Q: The target is a Nudix hydrolase domain-containing protein from Gammaproteobacteria. Its sequence: MSNAQAPARQAATVVILRDGPKGLETLIMRKNSRANFLGGFWVFPGGSVEEQDQAESEQQTLKNAAARETLEEAALTINPDELVYISRWITPETAPKRFDTHFFLAPANSSEVIVDGGEIVDSDWVTPTEAISRQEEKDIEMMPPTLVTFHWLQQCASVAEAIQHFQDKEPLTFLPKANFADEQLVMLYPGDAGYESGDPDVAGARHRCLLVDGCWRYVHSS
The template to begin with is a 64-residue minibinder: MKMTDEEVEEFFRKLKKALKVKSSEEAYEKYPGLANFLMDQLIAANGPESTPRLYRILKRVFDE

Here is the predicted structure of the unmutated complex.
């Protein structure tokens, strides 16, 4: 009975955007260190799909979950019909606790955030450049999907530009493959020359995150 | 599938080098998110009864 793959729980995450005082900003929130999943990380609002989220389609169910989690965690209301699906991140097949997480963009209706105080203990509105810098300086900790999303948003100057950039594109699906290269933890993504084999040393195109001195670095090159 | 002591030890040895920390206390202080996440994954893989064993190996590798 050595079944290799645990089932992945469905989850929705929403990247809430605003045109703030520092430029394009998004909401990140710090999970309580005692949280059951991703405790101690800074994350976008989100969580697992619940029975109450069910709708006629899987995508609408996910959007309902995103709106519910945003209200619960940050006291912000978003319209599920205005969400733009940008990426899907699936926990590696070898991991025993797995999520299939769907990422959406949403414009903010309000900047006044009230964290729930239990699972979420802090919040901040940050620019993508600021978030990347703070992670590099070890001021905040984030997982690769969050970091990669900030790298994408760094190229956008406004809410409108970010939405326009993503609304006409197919969402990218990531099923990372973990390995070690040169004593660094590496997360390989589709398009990396080593992705199909799981071998980070295959020469060619790169699409990966590396854990360098305790800090994730995202590399995407042809 | 449950990991052997040797497999857990090898994982922690590689992780300690990647994090460039001198102790388990430093790992949790500097990277509380990652440390908690990886331990939770190991417990899920090995069963909750393995928790004392996993922490014992963690301390052996990271603290010595």
């Amino acid at each position: 009975m050595s079944n290799a793959q645990a089932p992945a729980r469905q989850a929705a995450t929403v990247v809430i955007l605003r045109d703030g005082p520092k430029g394009l900003e998004t909401l990140i929130m710090r999970k309580n260190s005692r949280a059951n999943f991703l405790g101690g990380f800074w994350v976008f609002p989100g969580g697992s799909v619940e029975e109450q989220d069910q709708a006629e389609s899987e995508q609408q169910t996910l959007k309902n979950a995103a709106a519910r989690e945003t209200l619960e965690e940050a006291a912000l209301t978003i319209n599920p019909d205005e969400l733009v699906y940008i990426s899907r991140w699936i926990t590696p097949e070898t991991a025993p606790k797995r999520f299939d997480t769907h990422f959406f963009l949403a414009p903010a209706n309000s900047s006044e955030v009230i964290v729930d105080g239990g699972e979420i203990v802090d919040s901040d509105w940050v620019t993508p450049t600021e978030a990347i810098s703070r992670q590099e300086e070890k001021d905040i900790e984030m997982m690769p999907p969050t970091l990669v999303t900030f790298h994408w948003l760094q190229q956008c100057a406004s809410v409108a530009e970010a939405i326009q950039h993503f609304q006409d594109k197919e969402p990218l699906t990531f099923l990372p493959k973990a390995n070690f290269a040169d004593e660094q933890l590496v997360m390989l993504y589709p398009g990396d020359a080593g992705y199909e084999s799981g071998d980070p040393d295959v020469a060619g195109a790169r699409h990966r995150c590396l854990l360098v001195d305790g800090c994730w670095r995202y590399v995407h090159s042809s | 599938m449950k990991m052997t002591d040797e497999e857990v030890e090898e994982f922690f040895r590689k992780l300690k080098k990647a994090l460039k920390v001198k102790s388990s206390e430093e790992a949790y202080e500097k990277y509380p998110g990652l440390a908690n996440f990886l331990m939770d994954q190991l417990i899920a893989a090995n069963g909750p009864e393995s928790t004392p064993r996993l922490y014992r190996i963690l301390k052996r590798v990271f603290d010595e």
How does it sit?

A: Its first helix lies near target F180 and E183, with F11 and K14 against F180 and K17 in a salt bridge with E183. In the loops, K20 pairs with target D213, and Y31 lies over K138 and G214. The third helix carries the rest: G33 and L34 make backbone H-bonds to E141, the binder's F37 meets target F37, L38 and M143, and Q41, A44 and A45 line P96. The structures and the binding outcomes discussed here are all computed by models, not measured, so whether any of these proteins really binds is unknown.

Q: Take A44E. A44 rests on target P96. Could you give me your best estimate of whether this substitution strengthens, weakens or preserves binding?

A: It weakens predicted binding, so the template stays as it is. E44 now lies against K97, and its backbone H-bonds to T94, but the whole pose shifts. K20 loses its packing on D213, and Q41 loses both P96 and its H-bond to the K97 backbone. Perhaps glutamate's attraction to K97 doesn't repay those losses.

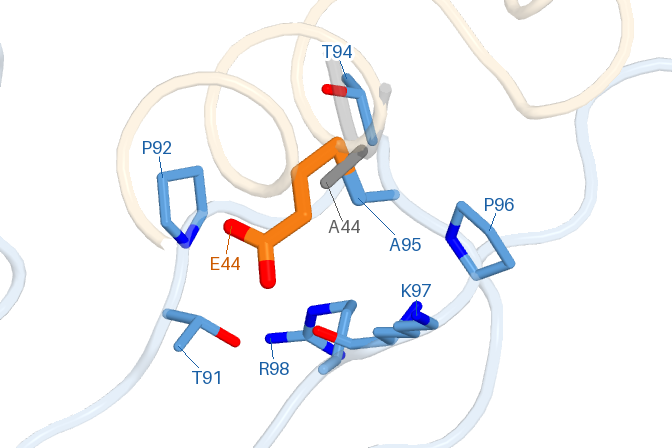
A44E with the old binder laid onto the new pose, near target T94, P96 and K97; the old side chain is gray, the new one orange and the target blue. Dashes in these pictures mark polar contacts in a single prediction; only those that persist from model to model count as bonds in the text.

Q: Next is K14S/L19A/K20R/A44V. K14 packs on F180, L19 grazes L211 and G214, K20 has its salt bridge with D213, and A44 touches P96. Should I prioritize this mutant when choosing which binders to make?

A: No, deprioritize it; predicted binding falls sharply, and the template is unchanged. The model can't settle on a placement, so there are no new contacts to read. S14 and A19 are both shorter than what they replace, which may cost grip, but the four changes can't be separated.

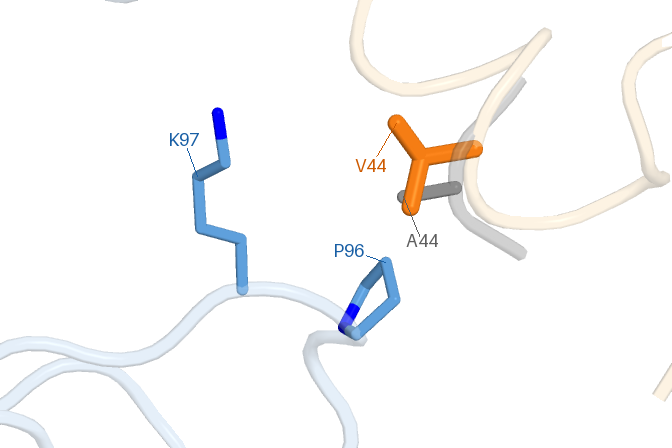
A44V, one of the four substitutions, beside target P96 and K97.

Q: Y31F removes only a hydroxyl. Y31 packs on target K138 and G214, and H-bonds to K138 and to the backbone of D213. Is this mutant predicted to be the better binder?

A: No, it is predicted to be comparable, and the template stays. F31 still covers K138 and G214 but makes neither H-bond. Meanwhile the binder's F37 gains contact with target F41. The ring's packing may matter more here than the hydroxyl.

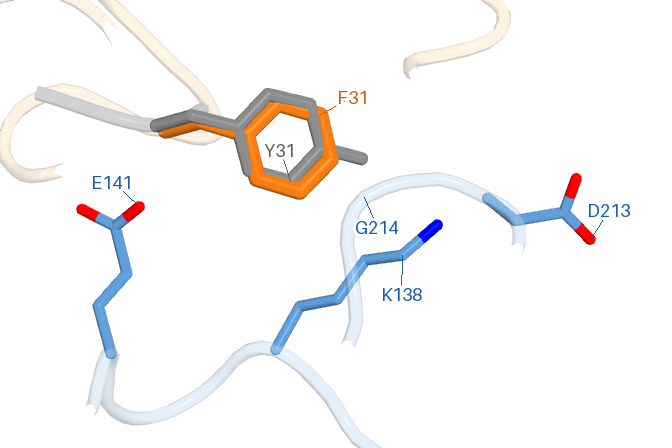
Y31F beside target K138, D213 and G214.

Q: How would you describe the impact of A45I on binding? A45 sits against P96.

A: Negative, most likely, by the model's ranking, so A45 is kept. I45 still touches P96, and the binder's F37 reaches F41. But neighboring Q41 loses P96 and its H-bond to the K97 backbone. The bulkier isoleucine probably crowds Q41 out.

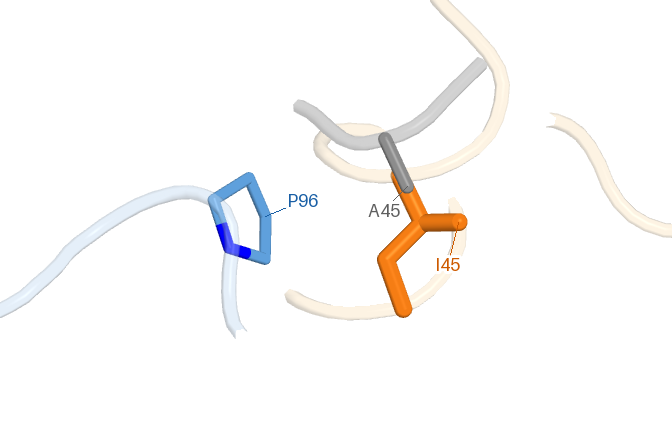
A45I beside target P96.

Q: Imagine a version that differs from the template only by K14R/K17V/Y31R/P32K. K14 packs on F180, K17 has its salt bridge with E183, Y31 has the K138, G214 and D213 contacts, and P32 lies at the edge of G39 and E141. How would its affinity compare?

A: Much lower than the template's, by prediction, and none of the four is carried forward. No dependable bound arrangement emerges. R31 would bring a positive charge close to K138, a plausible source of repulsion, though the set doesn't show which change does the harm.

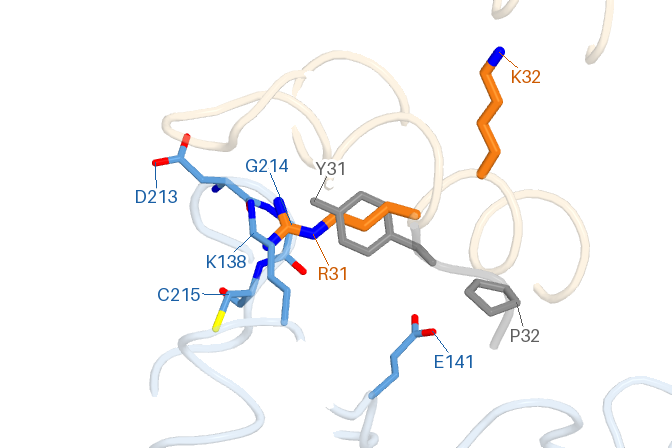
Y31R and P32K laid onto the earlier design's pose, near target K138, E141 and D213.

Q: G33A adds a single methyl group. G33 has only its backbone H-bond to E141. Does this substitution strengthen, weaken or preserve binding?

A: It strengthens it, by this estimate, and G33A joins the template. A33 keeps the backbone H-bond and now packs on target G40, F41 and E141, while L34 and the binder's F37 also reach F41. Y31 loses its H-bond to K138, and Q41 loses the one to the K97 backbone. The likely gain is the methyl's added nonpolar contact, which glycine can't offer.

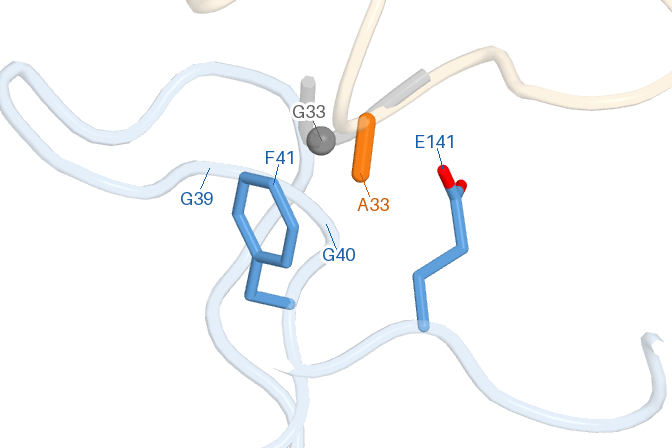
G33A beside target G40, F41 and E141.

Q: Now Y31F again, on the G33A template. Here Y31 packs on K138 and G214 and H-bonds only to the D213 backbone. Should I prioritize it?

A: Yes, prioritize it; predicted binding rises, and Y31F is carried forward. F31 keeps K138 and G214 and gives up the H-bond to D213. With the K138 H-bond already gone, the hydroxyl has less to offer, which may be why losing it looks favorable here and neutral before.

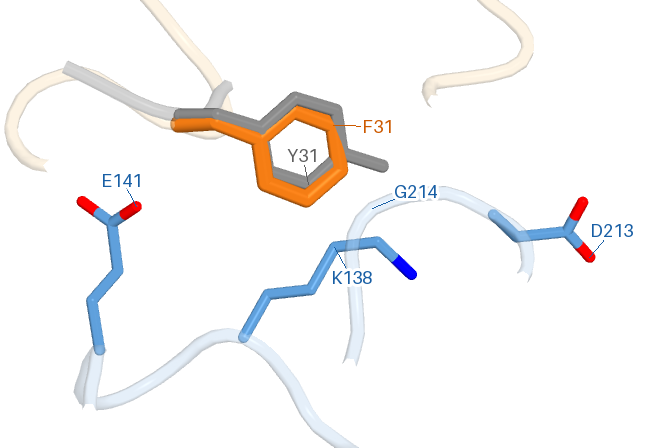
Y31F on the G33A template, beside target K138, D213 and G214.

Q: Consider K14P/L19Y/L34I/F37L. K14 packs on F180, and L19 brushes L211, D213 and G214. L34 packs on F41 and L211 and has its backbone H-bond to E141, while F37 covers target F37, L38, F41 and M143. Is this the better binder?

A: No, it is predicted to be far worse, and the template stands. The model loses track of how the binder docks. Proline within a helix tends to break it, so K14P is a reasonable suspect, but the other three changes can't be cleared.

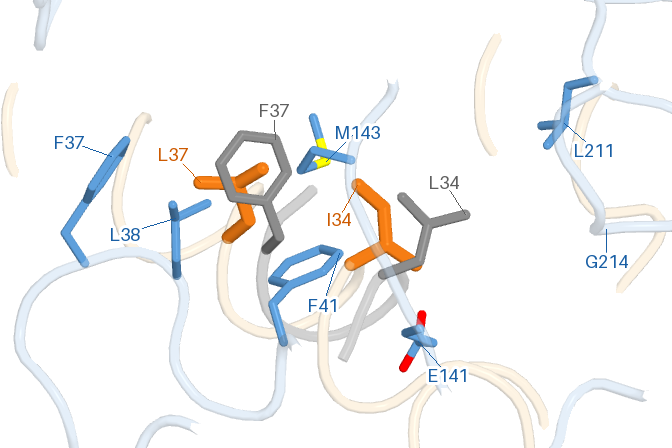
L34I and F37L beside target F41, M143 and L211.

Q: What is the impact of K17A/K20G/L38F/A44E? On the current template, K17 and L38 have no steady target contact, K20 packs on D213, and A44 packs on P96.

A: Positive, most likely, and all four enter the template. A17 packs on E183, F38 on L185, and E44 on P96, while G20 only skims D213. A18 also gains Q184, and L19 gains a backbone H-bond with G214. L34 loses L211, and the binder's F37 loses target F37. The larger aromatic F38 may help by reaching L185, but credit belongs to the set. A44E, predicted harmful alone on the starting design, is tolerated in this company.

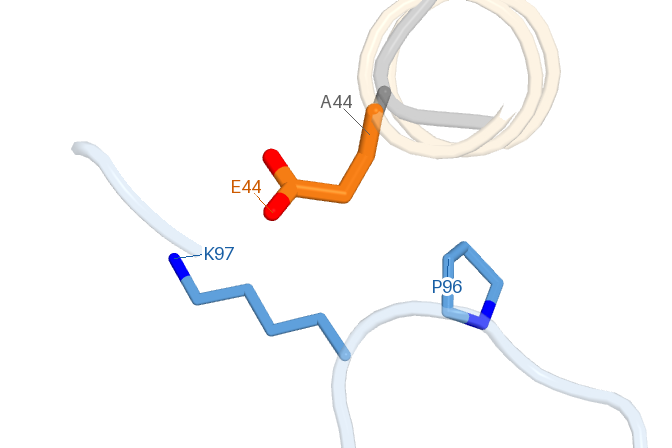
A44E, one of the four substitutions, beside target P96 and K97.

Q: Imagine the template with only F11L changed. F11 packs on F180. How would its affinity compare?

A: Roughly unchanged, by prediction, so F11 stays. L11 still packs on F180, and L15 joins it there. L34 and F38 gain L211, while Q41 loses P96. Leucine is also greasy, which probably suffices against F180.

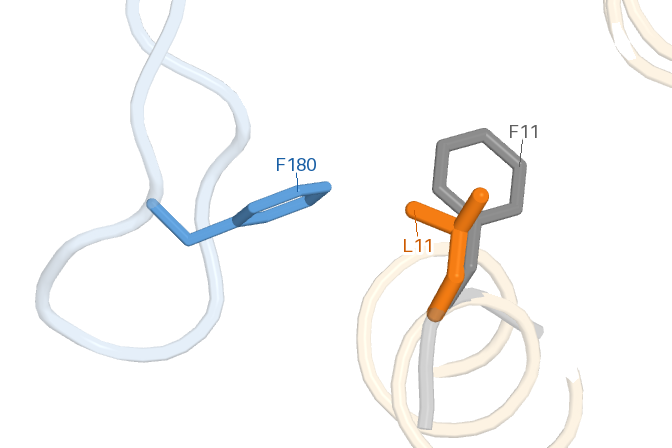
F11L beside target F180.

Q: P32L changes a residue that only just meets E141. Does it strengthen, weaken or preserve binding?

A: It weakens it greatly, by this estimate, and P32 is retained. No reliable pose comes out. So slight a contact doesn't explain so large a drop; losing proline's rigid backbone is one possible cause.

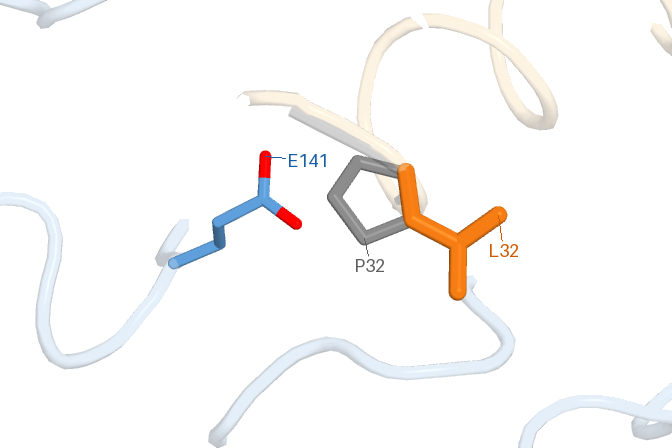
P32L beside target E141.

Q: Should I prioritize E29R/F31H/T51E/R60K? F31 packs on K138 and G214; the other three residues have no steady target contact.

A: No particular reason to; predicted binding is about the same, and none is adopted. H31 still packs on K138 and G214, and the other three positions remain out of contact. Histidine is also a flat aromatic ring, which may be why it substitutes well.

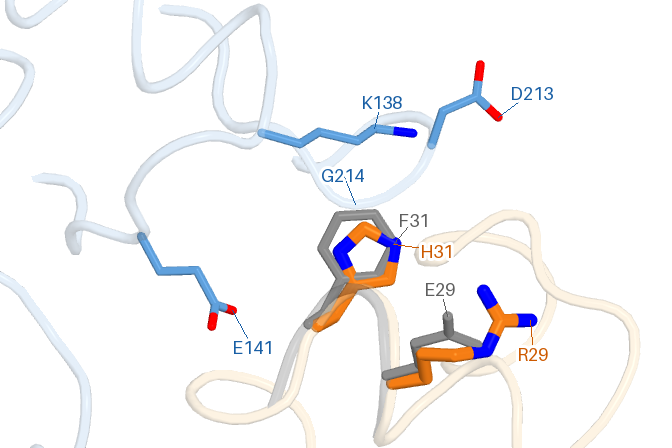
F31H and E29R, with target K138, E141, D213 and G214.

Q: Is the F11M mutant the better binder? F11 still packs on F180.

A: No, it is predicted to be comparable, and F11 stays. M11 holds F180, L15 joins it, and F38 gains L211, while A45 loses P96. Methionine is another nonpolar side chain, which probably keeps this contact satisfied.

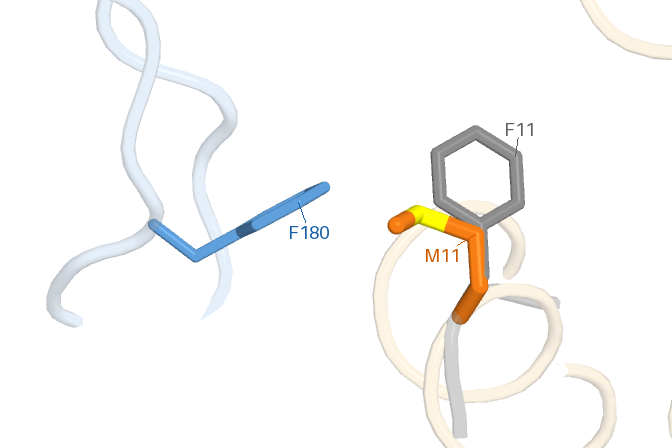
F11M beside target F180.

Q: How would you describe the impact of L15I/L19K/G20N/F31L? L15 grazes F180, L19 has its backbone H-bond with G214, G20 skims D213, and F31 packs on K138 and G214.

A: Strongly negative, most likely, and the template is unchanged. The predicted complex has no trustworthy arrangement. L19K puts a charge where a greasy side chain was, a possible cost, but the four effects are entangled.

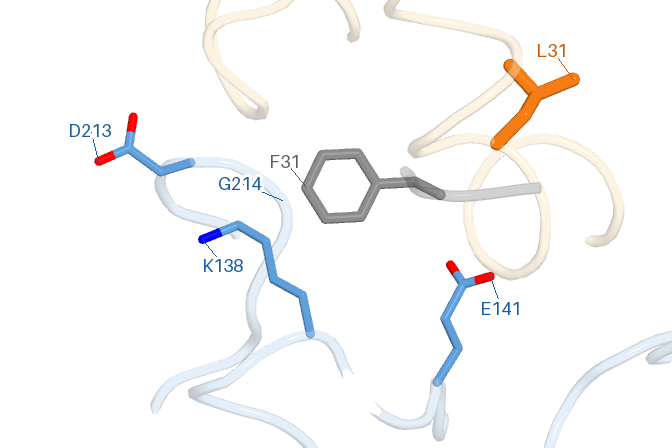
F31L laid onto the earlier design's pose, near target K138, D213 and G214.

Q: Imagine the template with only F31G changed, which removes the side chain over K138 and G214. How would its affinity compare?

A: About the same, by prediction, so F31 stays. G31 merely grazes E141, but L34 and F38 both gain L211. Those nonpolar contacts may make up for the lost ring.

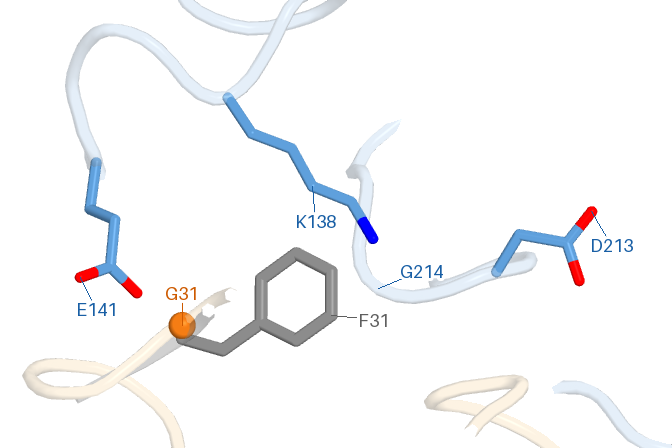
F31G beside target K138, E141 and G214.

Q: Which design stands best overall, then?

A: The template carrying G33A, Y31F, K17A, K20G, L38F and A44E, which is predicted to bind far better than the starting design. Its sequence: MKMTDEEVEEFFRKLKAALGVKSSEEAYEKFPALANFFMDQLIEANGPESTPRLYRILKRVFDE

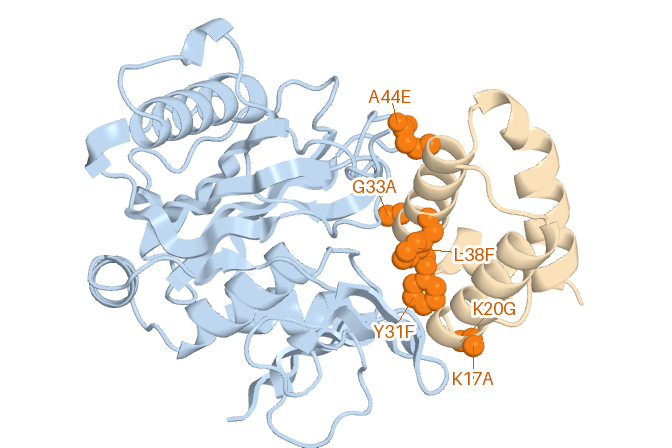
The whole final complex, with the target in pale blue, the binder in pale orange and the side chains that differ from the start as orange spheres.

Q: What does this target want from a binder?

A: The predictions favor a mostly nonpolar third helix. Position 33 wants a small alanine against G40, F41 and E141. Positions 34 and 37 supply greasy contact around F41, L38 and M143; L34I and F37L were tried only within a failing set, so their own effects are unknown. Position 45 should stay small beside P96, since isoleucine alone is predicted to hurt. Position 44 depends on context: glutamate looks poor alone on the starting design but acceptable within the winning set.

On the first helix, position 11 needs a nonpolar side chain for F180, and phenylalanine, leucine and methionine rank alike. At 17, 20 and 38, alanine, glycine and phenylalanine are favored only as a group with A44E. Position 31 is forgiving: phenylalanine is favored on the G33A template, yet glycine ranks level with it later, as does histidine within a set.

Avoid replacing P32, because leucine there alone is predicted to be very damaging. Be wary of changing K14 or L19 too, though every substitution at either came within a failing group, so the blame remains unproven.